User: I have two sequences, a target and a nanobody meant to bind it. The target is UPF0250 protein A3E87_08110, a bacterial protein: MPTEQPSALQFPCEFPIKVIGNNSETFEIEVLTIIKQYVRNLRENAIRTKPSKNSKYLAITITINAQSQQQLDTIYQALNQCPLVQIAL
The starting nanobody is this: QVQLQESGGGLVQAGGSLRLSCAASGRTISDLVIGWFRKAPGKEREFVAAIILSDDDAYYADSVKGRFAFSRDNAKNTVYLQMNSLKPEDTAVYYCVAKVLHSEGLSAEDFALYWGQGTQVTVSS

Structure prediction before any mutation:
Amino acid sequence: MPTEQPSALQFPCEFPIKVIGNNSETFEIEVLTIIKQYVRNLRENAIRTKPSKNSKYLAITITINAQSQQQLDTIYQALNQCPLVQIAL
Amino acid sequence: QVQLQESGGGLVQAGGSLRLSCAASGRTISDLVIGWFRKAPGKEREFVAAIILSDDDAYYADSVKGRFAFSRDNAKNTVYLQMNSLKPEDTAVYYCVAKVLHSEGLSAEDFALYWGQGTQVTVSS
Repeated sequence: MPTEQPSALQFPCEFPIKVIGNNSETFEIEVLTIIKQYVRNLRENAIRTKPSKNSKYLAITITINAQSQQQLDTIYQALNQCPLVQIAL
Repeated sequence: QVQLQESGGGLVQAGGSLRLSCAASGRTISDLVIGWFRKAPGKEREFVAAIILSDDDAYYADSVKGRFAFSRDNAKNTVYLQMNSLKPEDTAVYYCVAKVLHSEGLSAEDFALYWGQGTQVTVSS
């Protein structure tokens, strides 16, 4: 769902990106790789993970200091096209 | 292919409740991740909640935790989002989105996002 309107968010802002995928080492690495392509100053404590109750799936929350709506849109496009990502929220 | 039909929006007073429905066809909901996004005028879309139906694992945005809850009706192939203690800030068009869980090899369907049409929720003060 692309946006065509100016963002109401006041940039820069702290923004939590939530990504759900199959629980694997490569999933975590790939998500971080994608995020780091578009975010220069990712803090050490920016990442939280929560496995599903049977550990089949992992939810990763990455809190970034978002600089613009274009940055956010680009990140979500990349995540949603990643084969290891079930969904980016 | 998956098709989604949203319903259950409307006008409600602050503190009130609504239940949104996302009815799926083409796939059983146990094969899906179903999420809800919302879009208010002048704001960017916002993640609300998501559920992995095979495990009933739900994830909620901090702004809605404790107020919103998923449920399901397998016979109707429908996922519900119960929204309680509604605030004017919850006013938005709510969209359900689905993606097929990929548990084995990857296909074009494994990347497809399926969107509902949106349902308006308006919370008056």
What does the binding site look like?

Advisor: It is a mixed surface. Target strands supply greasy residues such as F15, I20, Y57, I87 and L89, with lysines K18 and K50 among them. Nearby loops add S52, K56, P83 and V85, and a helix contributes N80 and Q81. A binder therefore needs greasy side chains for the greasy spots and well-placed polar groups for the rest. Everything we discuss, structures and outcomes alike, is computed and not measured in a laboratory. For the starting design, the model finds no dependable placement on the target, so its contacts can't be read.

User: Then start in CDR2, with I52W. What does the bigger aromatic do?

Advisor: I52 is a medium-sized greasy residue, and its contacts in the starting design are unknown. With tryptophan there, the design is a poorer predicted binder, so the start remains the current lead. W52 has no trustworthy placement either, so the contacts can't explain the result. The added bulk may be hard to fit, but that is only an inference.

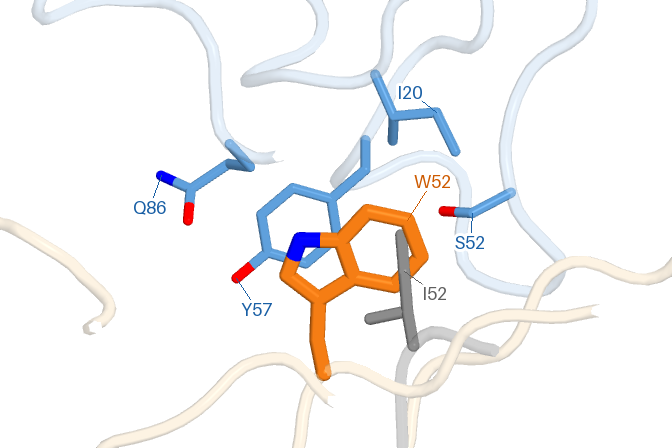
Close-up of I52W, with the old side chain in gray, the new one in orange and target residues I20, S52, Y57 and Q86 in blue. These views use one predicted model apiece and draw its polar contacts as dashes; the discussion ignores those that don't recur across predictions.

User: What about an aromatic in CDR3 instead, L113F?

Advisor: L113 lies near the end of CDR3, and again the lead gives no reliable contacts for it. The modelled interface deteriorates with L113F, and the lead is unchanged. F113 is not placed reliably, so no contact accounts for the drop. Phenylalanine is greasy like leucine but larger and flat, so shape may matter more here than greasiness.

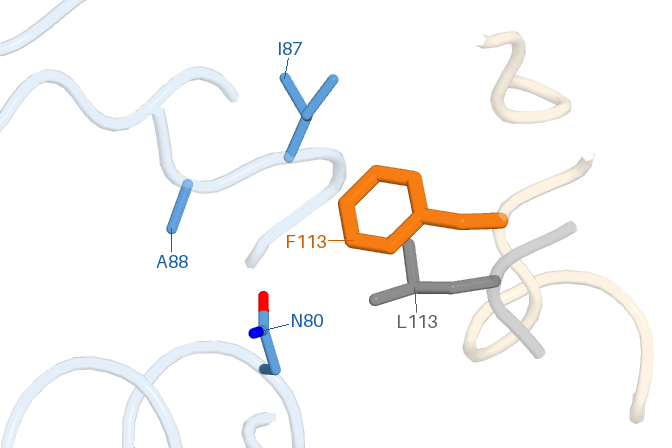
L113F in close-up, with target residues N80, I87 and A88.

User: Next is a double mutation in the same loop, L101D with H102Y. How does that design do?

Advisor: It exchanges a greasy leucine for an acid and a histidine for a larger aromatic, at two neighboring positions whose contacts are still unknown. The pair ranks worse than the current lead and is not kept. Neither new residue has a dependable pose, and the two changes come together, so the loss can't be assigned to one of them. A charge replacing a greasy side chain is a plausible cost, but it isn't isolated here.

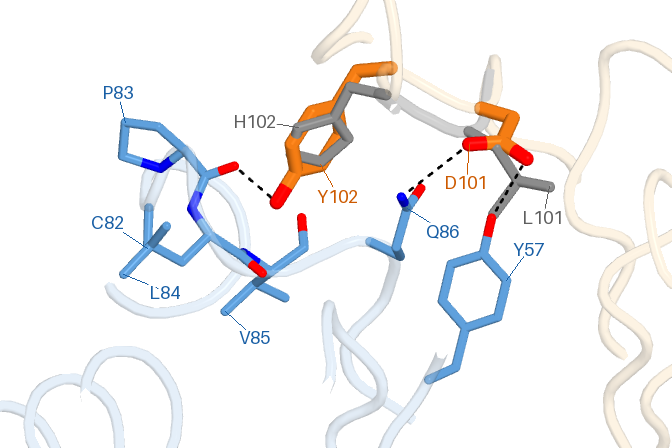
L101D and H102Y in close-up, with target residues Y57, C82, P83, L84, V85 and Q86.

User: Back to position 113, then. What if it carries a positive charge, L113R?

Advisor: The leucine there is uncharged and greasy, while arginine is long and charged. The mutation is predicted to impair binding, and the lead stays as it was. There is no reliable pose to show where R113 goes. The likely reason is that a charge is costly where a greasy side chain is preferred.

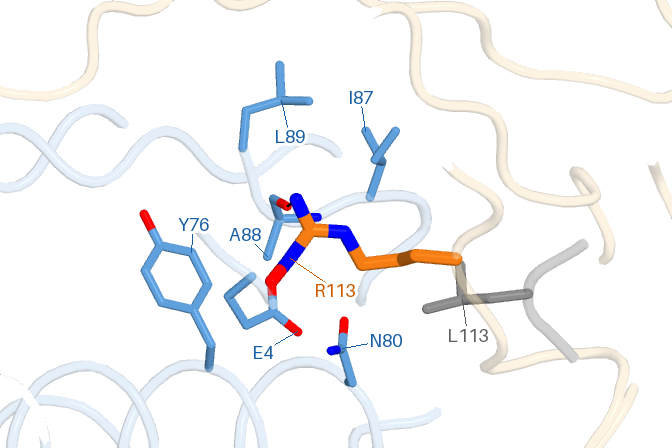
L113R in close-up, with target residues E4, Y76, N80, I87, A88 and L89.

User: And A50L, which puts a larger greasy residue in CDR2?

Advisor: A50 is small, and what it touches in the lead is unknown. A50L ranks worse, so alanine stays. The model doesn't place L50 with confidence, so the contacts are silent on the cause. Since both residues are greasy, size is the most obvious suspect.

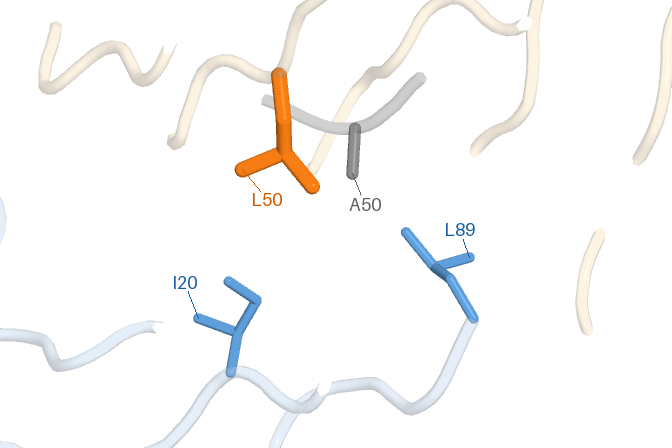
Close-up of A50L, with target residues I20 and L89.

User: Does position 113 need a side chain at all? Consider L113G.

Advisor: Glycine removes the side chain entirely and also makes the loop more flexible. The modelled interaction gets weaker, and L113 is retained. The pose is still unreliable, so the inference rests on chemistry alone: the loop seems to need leucine's greasy bulk, its restraint on the backbone, or both.

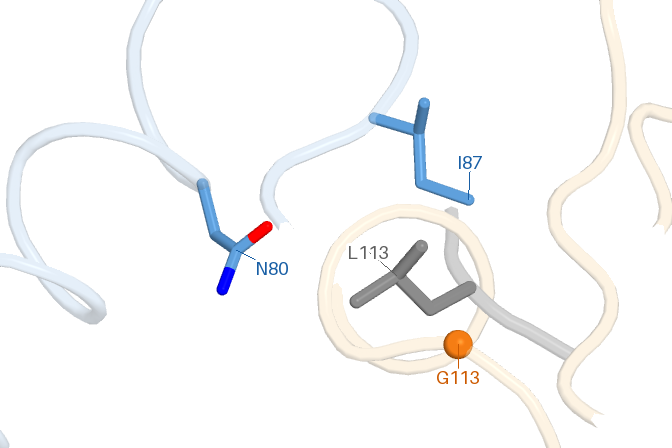
L113G in close-up, with target residues N80 and I87.

User: Now F111N, also in CDR3, which trades an aromatic ring for a small polar group.

Advisor: F111 has no readable contacts in the lead. The asparagine version is a poorer predicted binder and is set aside. N111 can't be placed reliably, but losing a large greasy ring is a reasonable explanation.

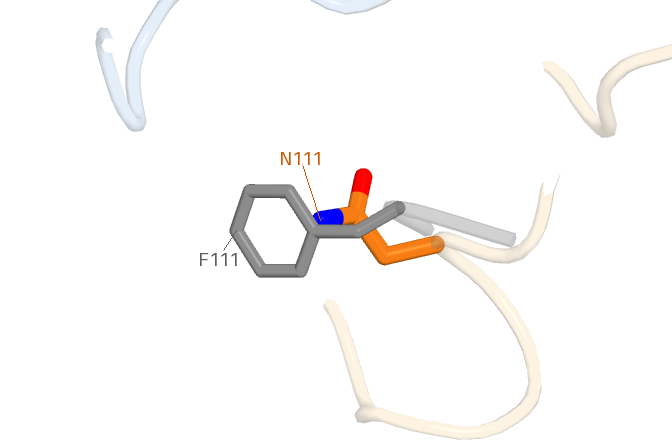
F111N, with the old binder laid onto the new pose; no target residue is close enough to be drawn.

User: One residue along, A112I makes a small side chain larger and greasier. What happens?

Advisor: A112 also starts without readable contacts. This time the modelled interface improves, and A112I becomes the current lead. The contacts around it can now be read, yet I112 itself has no lasting contact with the target. Its benefit may be indirect, perhaps through greasy packing that steadies the binder's own loop, but the contacts don't prove that.

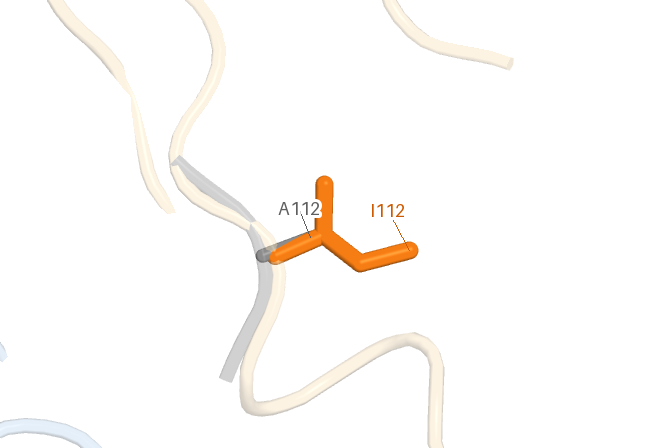
A112I, with the old binder laid onto the new pose; no target residue is close enough to be drawn.

User: With that lead, try F111Y, which keeps the ring and adds a hydroxyl.

Advisor: In the new lead, F111 rests against target Q81. F111Y ranks worse, and phenylalanine stays. The contact can no longer be read with confidence, because the pose becomes uncertain. The ring is kept, so the added polar hydroxyl is the likely problem.

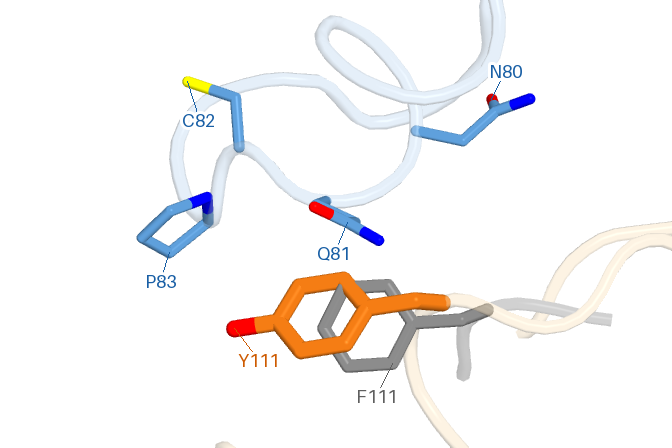
F111Y in close-up, with target residues N80, Q81, C82 and P83.

User: What about the reverse change in CDR2, Y59F, which removes a hydroxyl?

Advisor: Y59 lies against target I20, S52 and A59. Y59F is predicted to improve binding and is carried forward. F59 keeps all three contacts, so the plainer ring seems to suit this largely greasy spot. Elsewhere, the side chain of K99 gains a hydrogen bond to the backbone of target V85, and H102 gains contact with P83, while R45 loses its contact with F15.

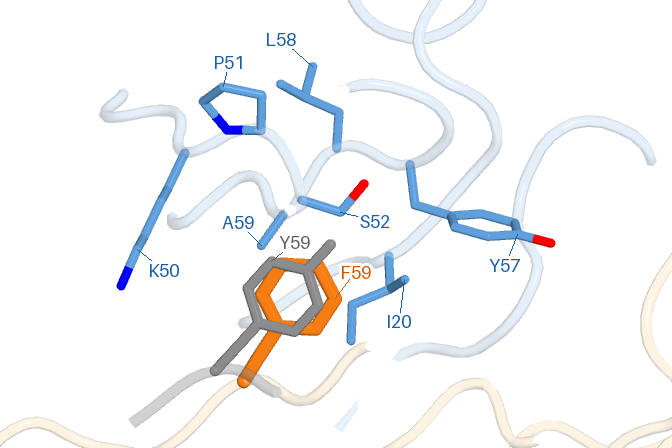
Y59F in close-up, with target residues I20, K50, P51, S52, Y57, L58 and A59.

User: H102Y appeared earlier as half of a pair. What does it do alone, on this lead?

Advisor: H102 is busy here. Its side chain hydrogen-bonds to the backbone of target P83 and touches P83 and Q86, and its own backbone bonds to Q86. Tyrosine makes the design a poorer predicted binder, so H102 stays. Y102 keeps the backbone bond and the P83 contact but loses the side-chain hydrogen bond and the packing against Q86, which probably explains the drop. W115 gains a contact with target P2, while L106 loses its contact with P83.

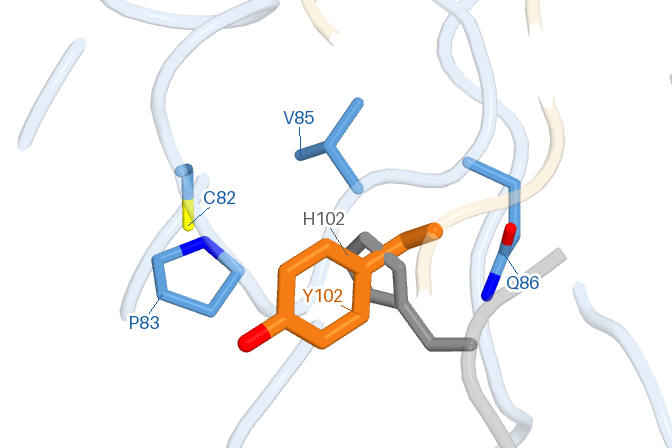
H102Y in close-up, with target residues C82, P83, V85 and Q86.

User: And I52R, a positive charge in CDR2?

Advisor: I52 sits against target Y57. With arginine, the modelled interaction gets far weaker, and the lead is unchanged. The model no longer finds a dependable placement. Replacing a greasy side chain with a charged one, near target lysines, is a likely cause.

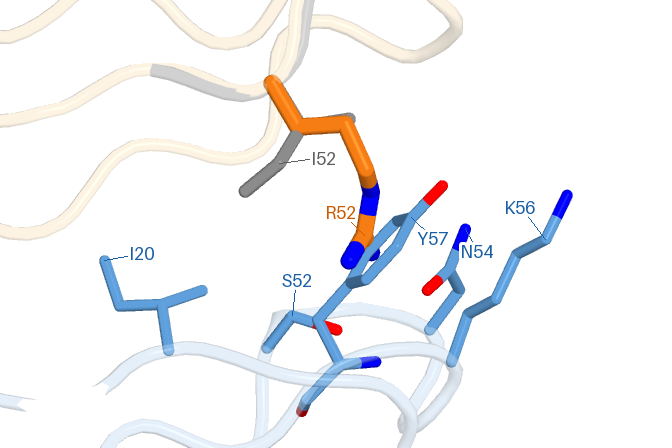
I52R, laid onto the earlier design's pose, with target residues I20, S52, N54, K56 and Y57.

User: Next, two mutations in different loops: D57G and F111I.

Advisor: In the lead, D57 hydrogen-bonds to target S52, and F111 lies against Q81 and P83. Together the changes make the modelled interface deteriorate, so neither is kept. G57 has only faint contact with S52, N54 and Y57, while I111 touches N80 and Q81 but no longer P83. Both a lost hydrogen bond and a lost ring could contribute, and this design can't separate them.

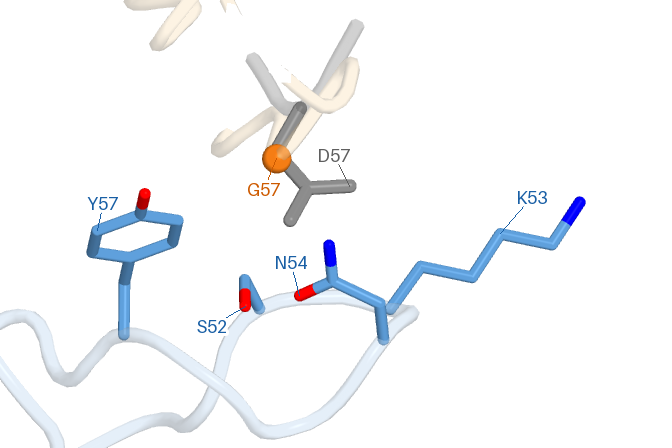
D57G in close-up, with target residues S52, K53, N54 and Y57.

User: What about L106Y, which puts an aromatic in the middle of CDR3?

Advisor: L106 touches target P83. The tyrosine version ranks about level with the current lead, so it isn't adopted. Y106 keeps the P83 contact, and W115 gains one with P2. Proline accepts either a greasy or an aromatic neighbor, which may be why little changes.

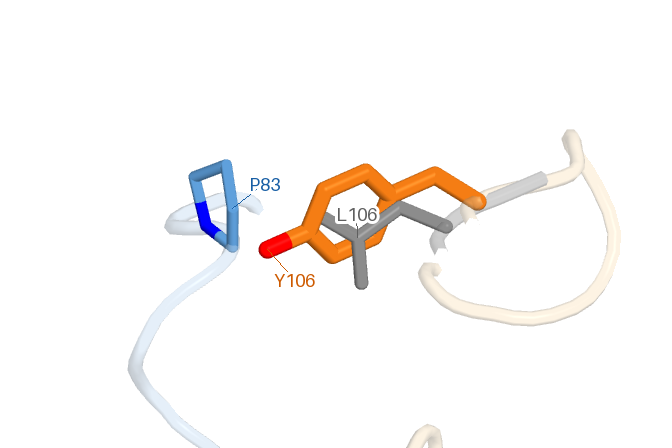
L106Y in close-up, with target residue P83.

User: Now a pair from CDR1 and CDR3, V33T with H102L.

Advisor: V33 packs against target I87, and H102 still has its hydrogen bonds and its contacts with P83 and Q86. The pair is a better predicted binder and becomes the current lead. T33 keeps I87 and adds a hydrogen bond to Q86. L102 gives up the side-chain hydrogen bond but spreads over P83, L84, V85 and Q86 and keeps its backbone bond to Q86. V100 also gains a backbone bond to Q86, while L101 loses its contact there. More polar contact at 33 and more greasy contact at 102 both look helpful, but their shares are unknown.

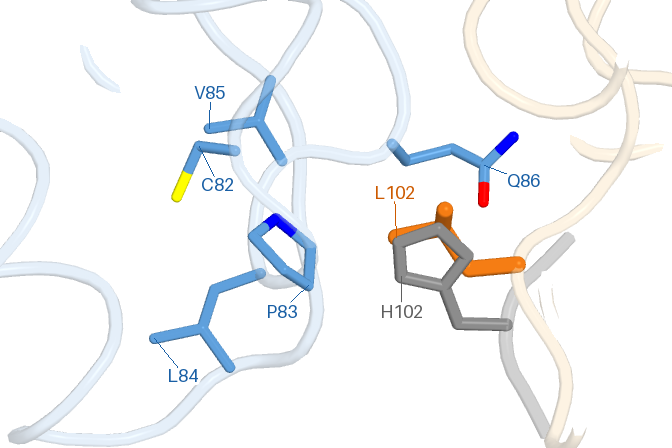
H102L in close-up, with target residues C82, P83, L84, V85 and Q86.

User: V100 now bonds through its backbone. What if its side chain changes, as in V100H?

Advisor: That backbone bond to target Q86 is its only listed contact. The modelled interface improves with histidine, and V100H is carried forward. H100 keeps the same bond, while L102 loses its contacts with L84 and V85. The contacts therefore don't explain the gain.

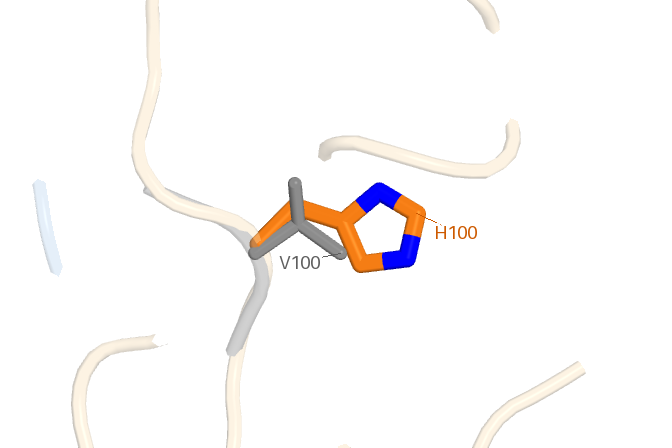
V100H in close-up; no target residue is close enough to be drawn.

User: Try position 111 once more, with F111Q.

Advisor: F111 touches target Q81 and P83. Glutamine ranks worse, and phenylalanine stays. Q111 holds on to Q81 but loses P83, and although L102 regains L84 and V85, that doesn't compensate. A polar chain is probably a weaker partner for proline than a ring.

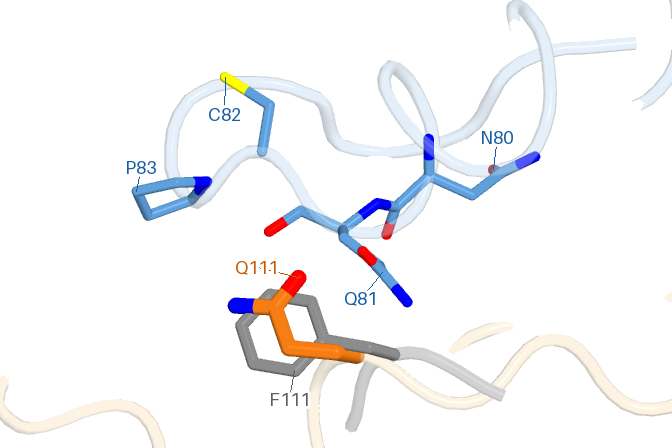
F111Q in close-up, with target residues N80, Q81, C82 and P83.

User: And T33D together with L106F?

Advisor: T33 hydrogen-bonds to target Q86 and packs against Q86 and I87, while L106 touches P83. The double mutation is predicted to impair binding severely, and the lead stands. Neither new residue has a reliable placement. A negative charge beside greasy I87 is a plausible culprit, but L106F isn't tested alone, so the blame can't be settled.

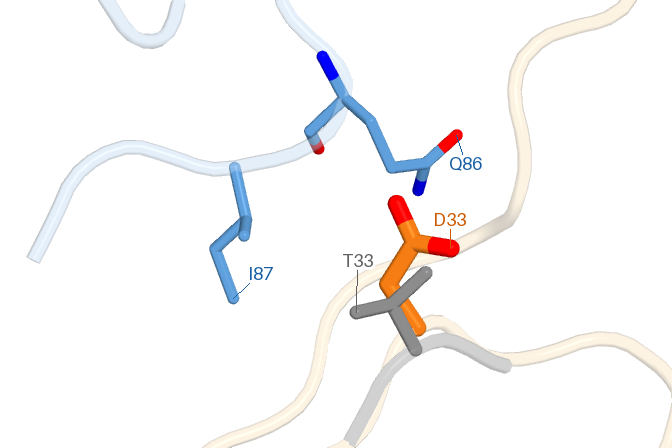
T33D, laid onto the earlier design's pose, with target residues Q86 and I87.

User: So which design is best overall, and how does it compare with the start?

Advisor: The best is the one carrying V33T, Y59F, V100H, H102L and A112I. It ranks far better than the start, and its predicted pose is confident. Its sequence is: QVQLQESGGGLVQAGGSLRLSCAASGRTISDLTIGWFRKAPGKEREFVAAIILSDDDAFYADSVKGRFAFSRDNAKNTVYLQMNSLKPEDTAVYYCVAKHLLSEGLSAEDFILYWGQGTQVTVSS

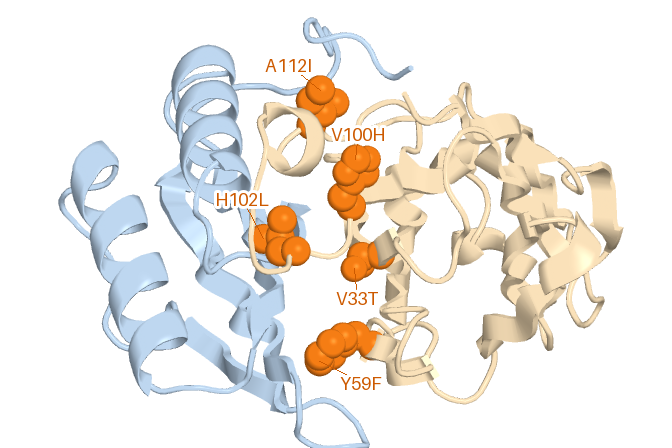
The whole final complex, with the target in pale blue, the binder in pale orange and the changed side chains as orange spheres.

User: What does this target want from a binder, then?

Advisor: The predictions favor greasy contacts framed by a few precise polar ones. In CDR2, position 59 favors a plain phenylalanine over target I20, P51 and A59. Position 52 favors isoleucine against Y57; tryptophan is worse and arginine far worse. Position 50 seems to prefer a small residue. Acids also have a place: D55 forms a salt bridge with K56, and D57 bonds to S52, though D57G is only tested alongside F111I.

In CDR3, F111 is best left alone: asparagine, tyrosine and glutamine each rank worse, as does isoleucine in its pair. L113, which packs on I87 in the final model, also beats phenylalanine, arginine and glycine, though those comparisons come before a reliable pose exists. Position 102 favors histidine over tyrosine, and leucine does well there alongside V33T. Position 106 tolerates leucine or tyrosine against P83. The side chain of K99 is worth keeping for its hydrogen bonds to the backbone of N80, V85 and Q86.

In CDR1, a small polar threonine at 33 suits Q86 and I87, while an acid there is suspect. A112I and V100H are also favored, without a contact that explains why. The main things to avoid are charge or extra polarity on the greasy positions, and added bulk at 50 and 52. One weak point remains: the binder's K65 sits near target K50, and like charges repel. No change there is tested.